# Redesigning a minibinder against a phosphotransferase family protein

The target is a phosphotransferase enzyme family protein from Planctomycetota.

Target sequence: MNEIDSRKRATEYCRALNRETDFDSLLGTGQEGYVWRTNDNSAIKVFDRVVNFDRELACYQILSTHQISDIDGFAVPEMLQFDSDLRVIEMSIVAAPYILDFGKCYVGRPPDFPPDVMEAYEREREEWFEGNWPMVQSALWTLETLGIFYNDARPGNIDCTGHPESKQTGL

Starting binder: MSLTEEEEEQKREHLARLADRMVDLIGQIVEARARFEESGSEADRERLERKIKAFQLAVRVFLEVAAE

A model of the two together, with the target as the first chain:
């Protein structure tokens, strides 16, 4: 990842909209890019790769079209604005329980993974989410009715804290 | 508006997935209702309502896709 380039694109995005990025308030970083808070109490995600930007944008456009702010009791951010040239998406900040990070989702069609790969994926999620996996899986299936196939289910992206159906398992 | 052959196949596949999801949700609603009727708890009522909402969404999307 190139933080200098990402900060330049965040600055350009915010300047065009008469906003400021709070670079001391890094909300996230990963293989897909950087997430910073703005002075307007929103989050901007600056993408390193166009494919992840396109996928996440497509997901937010679907969610916006159906006016979805909640999936099975999990909050999802609202897309506020975006800039394709800068690969920036601005979104609302949500509190747990939530589902975040749609940059690896497949849109429109399910991925064509072999059955053994999918089985291994599900076993791993059962281990990570433990007693909460059925609840998380149900939310992911609800996303699938919208054509969103969520492939990066992990506790960093899906936070069950405070969900009415959350089971306390020592985690 | 006319769909390409590929778009028609994607539409059929999407409708099939939605139909399967709706059948699955009916079973989940029946189970959730039985649980709420036995417990009377607010938590079980809310769980049932979330499943009904998910079913309603699946029906709405199905009808939208079918009309394309």
């Amino acid at each position: 990842m190139n933080e200098i380039d990402s900060r330049k694109r965040a600055t350009e995005y915010c300047r065009a909209l008469n906003r400021e990025t709070d670079f001391d308030s890094l909300l996230g970083t990963g293989q897909e890019g950087y997430v910073w808070r703005t002075n307007d109490n929103s989050a901007i995600k600056v993408f390193d790769r166009v494919v992840n930007f396109d996928r996440e944008l497509a997901c937010y456009q679907i969610l916006s079209t159906h006016q979805i702010s909640d999936i099975d009791g999990f909050a999802v951010p609202e897309m506020l604005q975006f800039d394709s040239d800068l690969r920036v998406i601005e979104m609302s900040i949500v509190a747990a329980p939530y589902i975040l990070d749609f940059g690896k989702c497949y849109v429109g069609r399910p991925p064509d993974f072999p059955p053994d790969v999918m089985e291994a994926y599900e076993r791993e999620r059962e281990e990570w989410f433990e007693g909460n996996w059925p609840m998380v899986q149900s939310a992911l299936w609800t996303l699938e009715t919208l054509g969103i196939f969520y492939n990066d289910a992990r506790p960093g992206n899906i936070d069950c804290t405070g969900h009415p159906e959350s089971k306390q398992t020592g985690l | 508006m006319s769909l390409t052959e590929e778009e028609e196949e994607q539409k059929r596949e999407h409708l099939a997935r939605l139909a399967d999801r709706m059948v699955d949700l009916i079973g989940q609603i029946v189970e959730a209702r039985a649980r709420f009727e036995e417990s009377g708890s607010e938590a079980d009522r809310e769980r049932l309502e979330r499943k009904i909402k998910a079913f309603q969404l699946a029906v709405r999307v199905f009808l939208e896709v079918a009309a394309e």

All structures and binding effects here are predicted by computer, not measured in a lab.

1. Carrying R47→K and L57→F, the binder is predicted to bind far worse than the starting design, which remains the running best. Binder R47 forms a salt bridge with target E165, and L57 rests against target I68 and L146. The variant cannot be placed reliably on the target, so its contacts are unknown and neither substitution can be singled out.

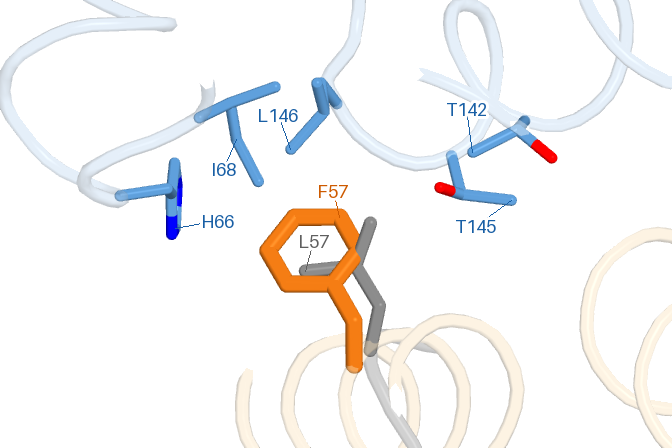
L57→F among target H66, I68, T142, T145 and L146, with the old side chain gray, the new one orange and target residues blue. The close-ups each come from a single predicted structure, whose polar contacts are dashed; some don't hold up in repeat predictions, and the text doesn't count them.

2. With R47→H and A54→Q, the binder is expected to hold the target more firmly. Position 47 trades its salt bridge to target E165 for a hydrogen bond. Where alanine only grazes the surface, Q54 hydrogen-bonds to target D72 and S138, plausibly because its longer amide side chain can both donate and accept. Binder K51 also gains a bond to S138, while L57 leaves target I68. Both substitutions carry forward into the running best.

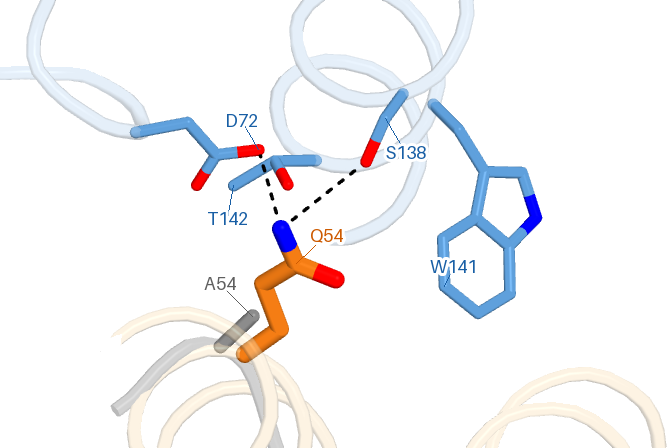
A54→Q beside target D72, S138, W141 and T142.

3. After Q54→F, the modelled binder holds on far more loosely than the running best does. Phenylalanine cannot make glutamine's hydrogen bonds to target D72 and S138, and no dependable complex emerges. A bulky, nonpolar ring probably suits these polar neighbours poorly.

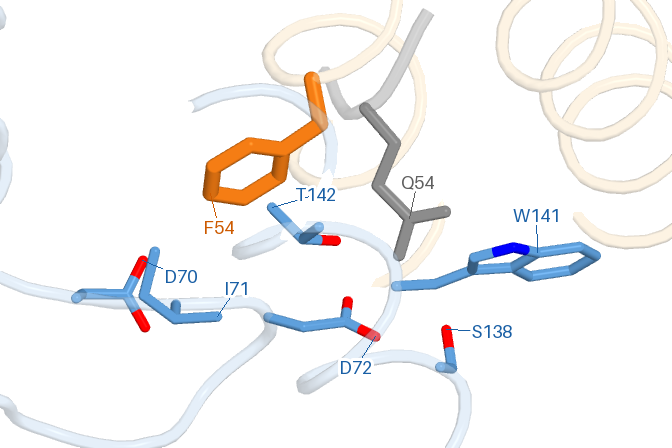
Q54→F with nearby target residues, including D72, S138 and T142.

4. Carrying E9→A and L25→E, the binder is computed to bind worse than the running best. Position 9 gives up a glancing contact with target R109, while position 25, previously without a steady partner, hydrogen-bonds to target W141. Binder Q54 gains hydrogen bonds too, but packs less against target D72. Binder E13 loses its salt bridge to R109, and L57 leaves target T145. The losses may outweigh the new bonds.

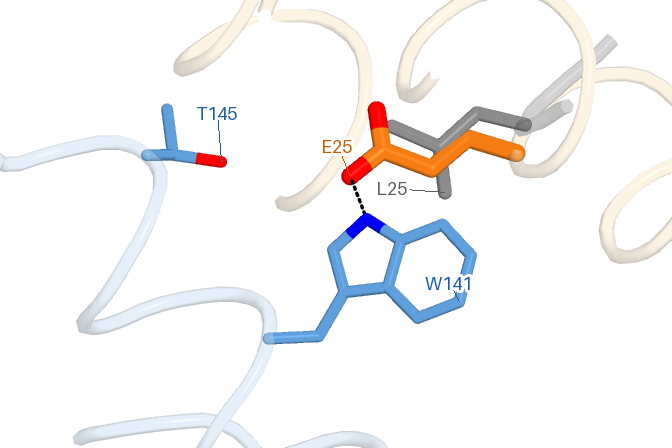
L25→E near target W141 and T145.

5. With Q10→E and Q54→A, the binder is predicted to hold the target less firmly. E10 stays against target R109 and adds a salt bridge, but A54 cannot hydrogen-bond to target D72 or S138. Losing those bonds is the likelier cause, although the pair does not isolate it.

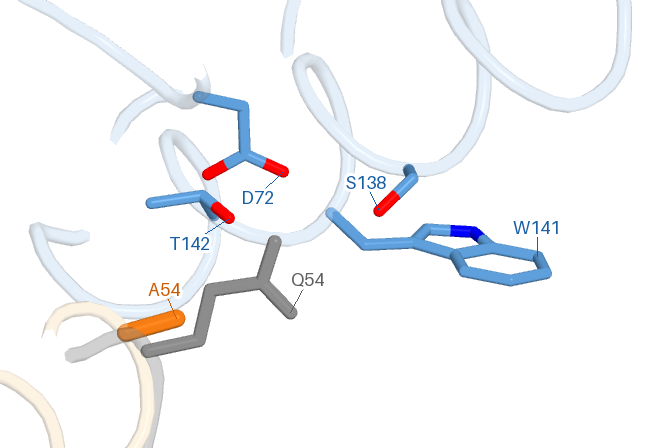
Q54→A alongside target D72, S138, W141 and T142.

6. After K51→R and R60→L, the binder is expected to hold on more loosely than the running best does. R51 keeps the hydrogen bond to target S138 and adds a salt bridge with target D72, and binder Q54 gains a bond to target T142. Position 60 only brushes target H66 either way. The contacts do not explain the decline.

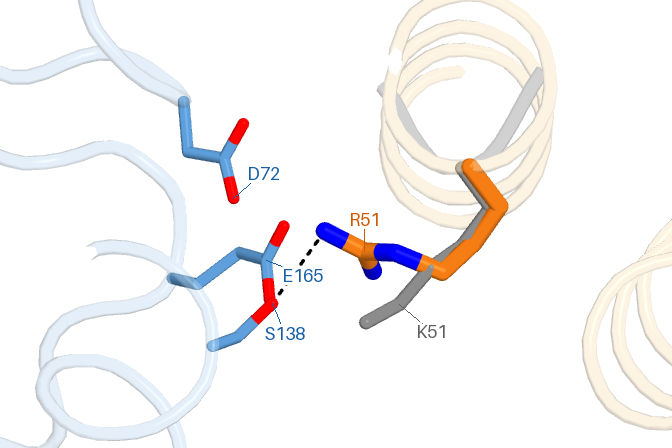
K51→R with target D72, S138 and E165.

7. Carrying E6→P, the binder is predicted to bind much like the running best, which stays unchanged. Glutamate's salt bridge with target R109 disappears, and proline finds no steady partner. That bridge appears dispensable. Proline often disrupts helices, but may be tolerated this close to the start of the first one.

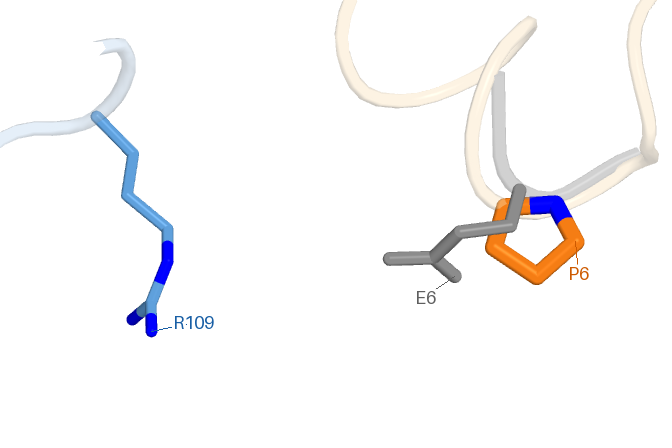
E6→P and target R109.

8. With R21→Y, the modelled binder holds the target less firmly. The arginine, on the first helix, lies against target W141, whereas tyrosine settles against target E144 and T145 and hydrogen-bonds to E144. Binder R17 loses its bond to the backbone of target G108, and binder L57 and V61 both leave T145. The ring may win its own contacts at the expense of others.

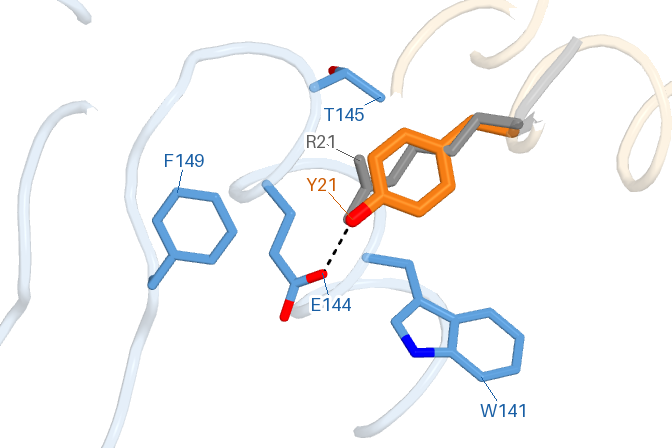
R21→Y among target W141, E144, T145 and F149.

9. After R17→Y and K51→Q, the binder's computed hold is far looser than that of the running best. R17 hydrogen-bonds to the backbone of target G108 and lies against target P110 and F149; tyrosine exchanges all this for contact with target E144, including a hydrogen bond. Q51 merely skims target S138, which lysine bonds to. Each helix loses a hydrogen bond, so either substitution could be responsible.

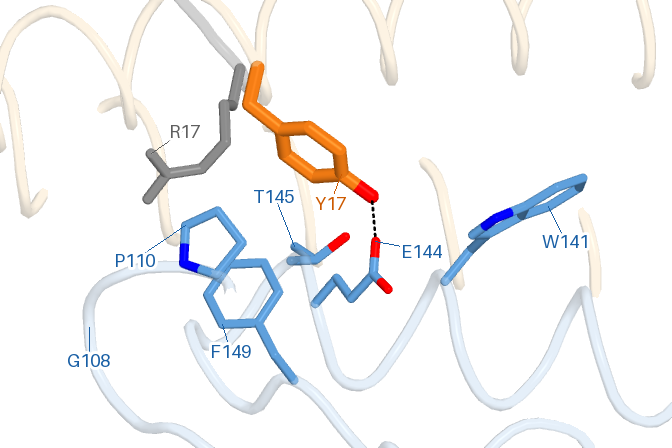
R17→Y with surrounding target residues, including G108, P110, E144 and F149.

10. Carrying Q54→V, the binder is predicted to bind far worse than the running best. Valine sits against target T142 but has no polar group for target D72 and S138. Further away, binder E13 loses its bridge to target R109, and L57 and V61 leave target T145. This lone substitution suggests that glutamine helps seat the whole binder.

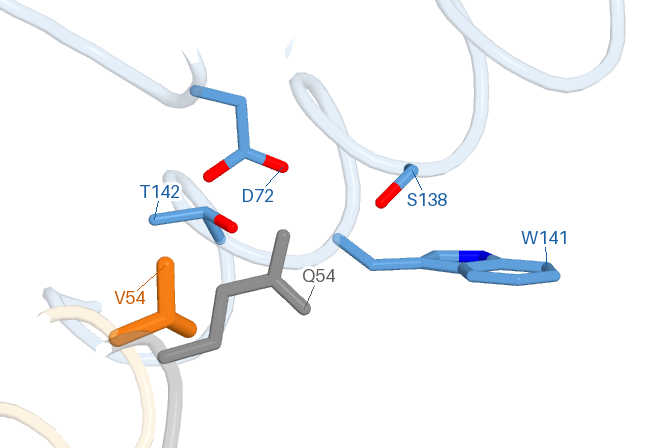
Q54→V next to target D72, S138, W141 and T142.

11. With Q54→K and L57→N, the binder is expected to hold the target far less firmly. Lysine replaces the amide that bonds to target D72 and S138, and polar asparagine replaces the leucine resting on target T145 and L146. Lysine might seem a natural partner for an aspartate, but the variant has no trustworthy bound structure to show what either new residue does.

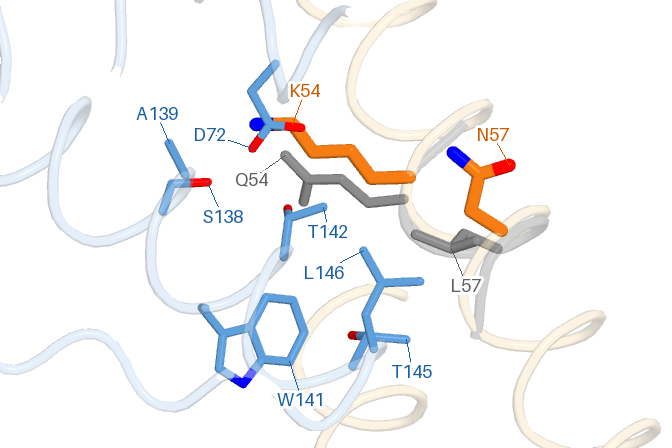
Q54→K and L57→N laid onto the earlier design's pose, near target D72, S138, T145 and L146.

12. After Q10→A and Q56→N, the modelled binder holds on about as tightly as the running best does. Alanine still touches target R109, and position 56 has no lasting target contact before or after. Neither glutamine seems essential, and the running best stays as it is.

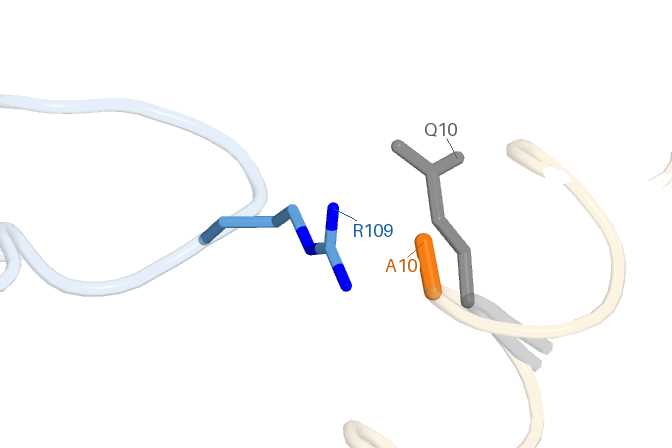
Q10→A beside target R109.

13. Carrying R50→D, the binder is computed to bind far worse than the running best. R50, on the second helix, lies against target D72 and E165 and forms a salt bridge with the latter. Aspartate puts a negative charge near E165 instead, and binder Q54 loses its bond to target S138. Turning attraction into repulsion at this acidic patch is the likely cause.

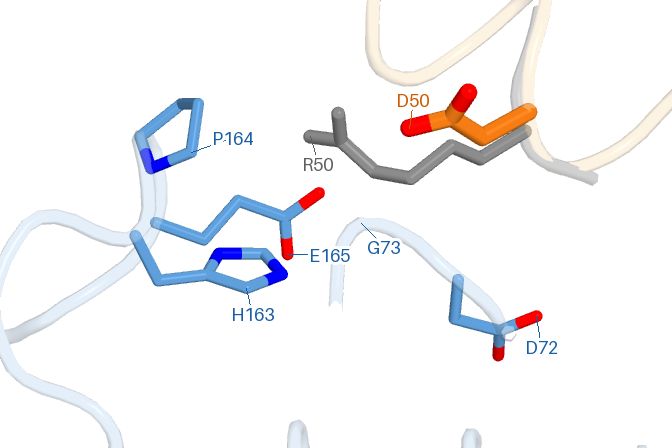
R50→D among target D72, G73, H163, P164 and E165.

14. With R21→Y and D24→Y, the binder is predicted to hold the target far less firmly. In the running best, R21 leans on target W141 and D24 has no steady partner; the variant's placement is too uncertain to read. R21→Y alone costs less in trial 8, so the second tyrosine seems to add harm, perhaps through crowding.

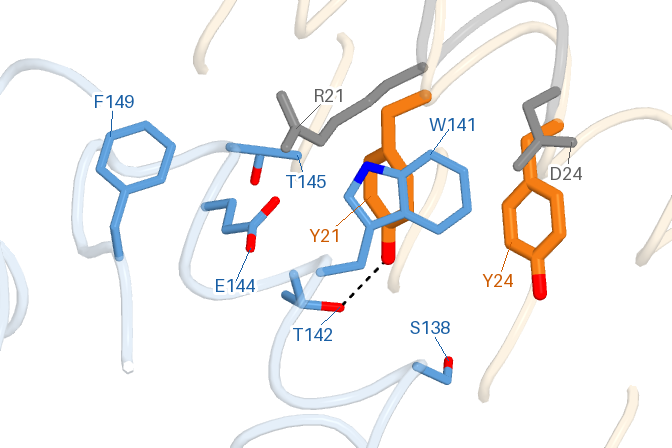
R21→Y and D24→Y with target residues including W141, E144 and T145.

15. After R21→A and R60→E, the binder is expected to hold on far more loosely than the running best does. A21 still touches target W141, and position 60 still only grazes target H66. Despite some new contacts elsewhere, binder R17 leaves target P110, and L57 and V61 leave target T145. Both substitutions also make the binder more negative, which may be unwelcome near an acidic target.

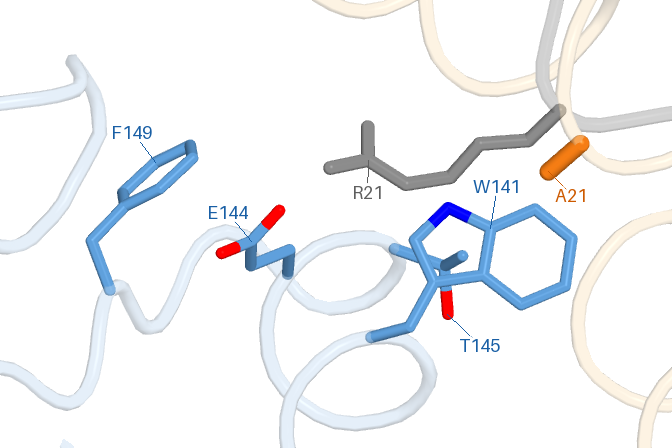
R21→A near target W141, E144, T145 and F149.

16. Carrying E46→G, the binder is predicted to bind better than the running best, and the substitution is kept. The glutamate, on the second helix, only brushes target P164, and glycine makes no steady contact, so direct contacts do not explain the gain. One possibility is that removing a negative charge eases repulsion from the loop bearing target E165.

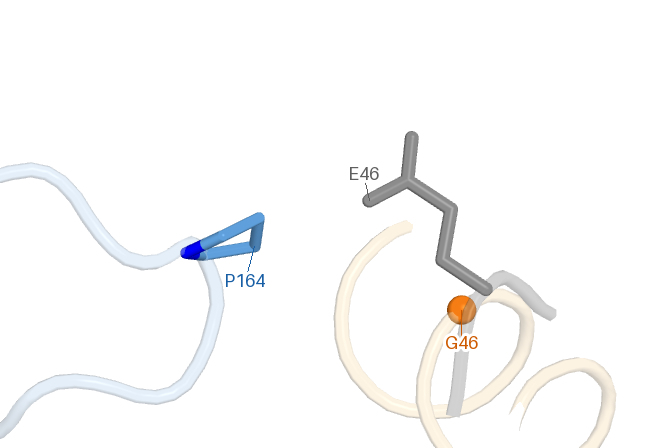
E46→G and target P164.

The best design overall combines E46→G, R47→H and A54→Q, and is predicted to bind far better than the starting design, with a confidently modelled interface.

Final binder: MSLTEEEEEQKREHLARLADRMVDLIGQIVEARARFEESGSEADRGHLERKIKQFQLAVRVFLEVAAE

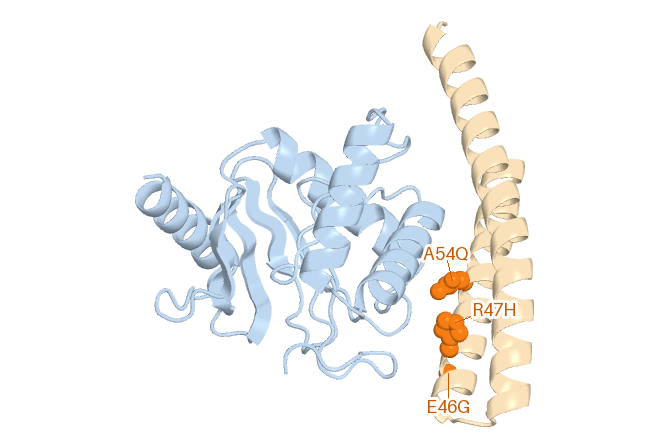
The whole final complex, with the target pale blue, the binder pale orange and side chains that differ from the start as orange spheres.

The predictions favor a binder whose second helix meets the target's acidic, polar patch with positive charge and hydrogen bonds. Glutamine at 54 has the best support, linking target D72 and S138. Around it, arginine at 50 and histidine at 47 engage target E165, and lysine at 51 bonds to S138, although 47 and 51 change only in paired trials. Glycine is favored over glutamate at 46. Further along, nonpolar L57 and V61 cover target T145, L57 also meets target L146, and E64 bonds to target H66.

On the first helix, the predictions favor keeping arginine at 17 for target G108 and P110, and at 21 for target W141, T142 and T145. Binder L18 also rests on T145 and E13 pairs with target R109, while positions 6 and 10 look more forgiving. They argue against aspartate at 50, nonpolar side chains at 54 and tyrosine at 21, and against chasing an extra hydrogen bond or salt bridge at the cost of contacts already in place.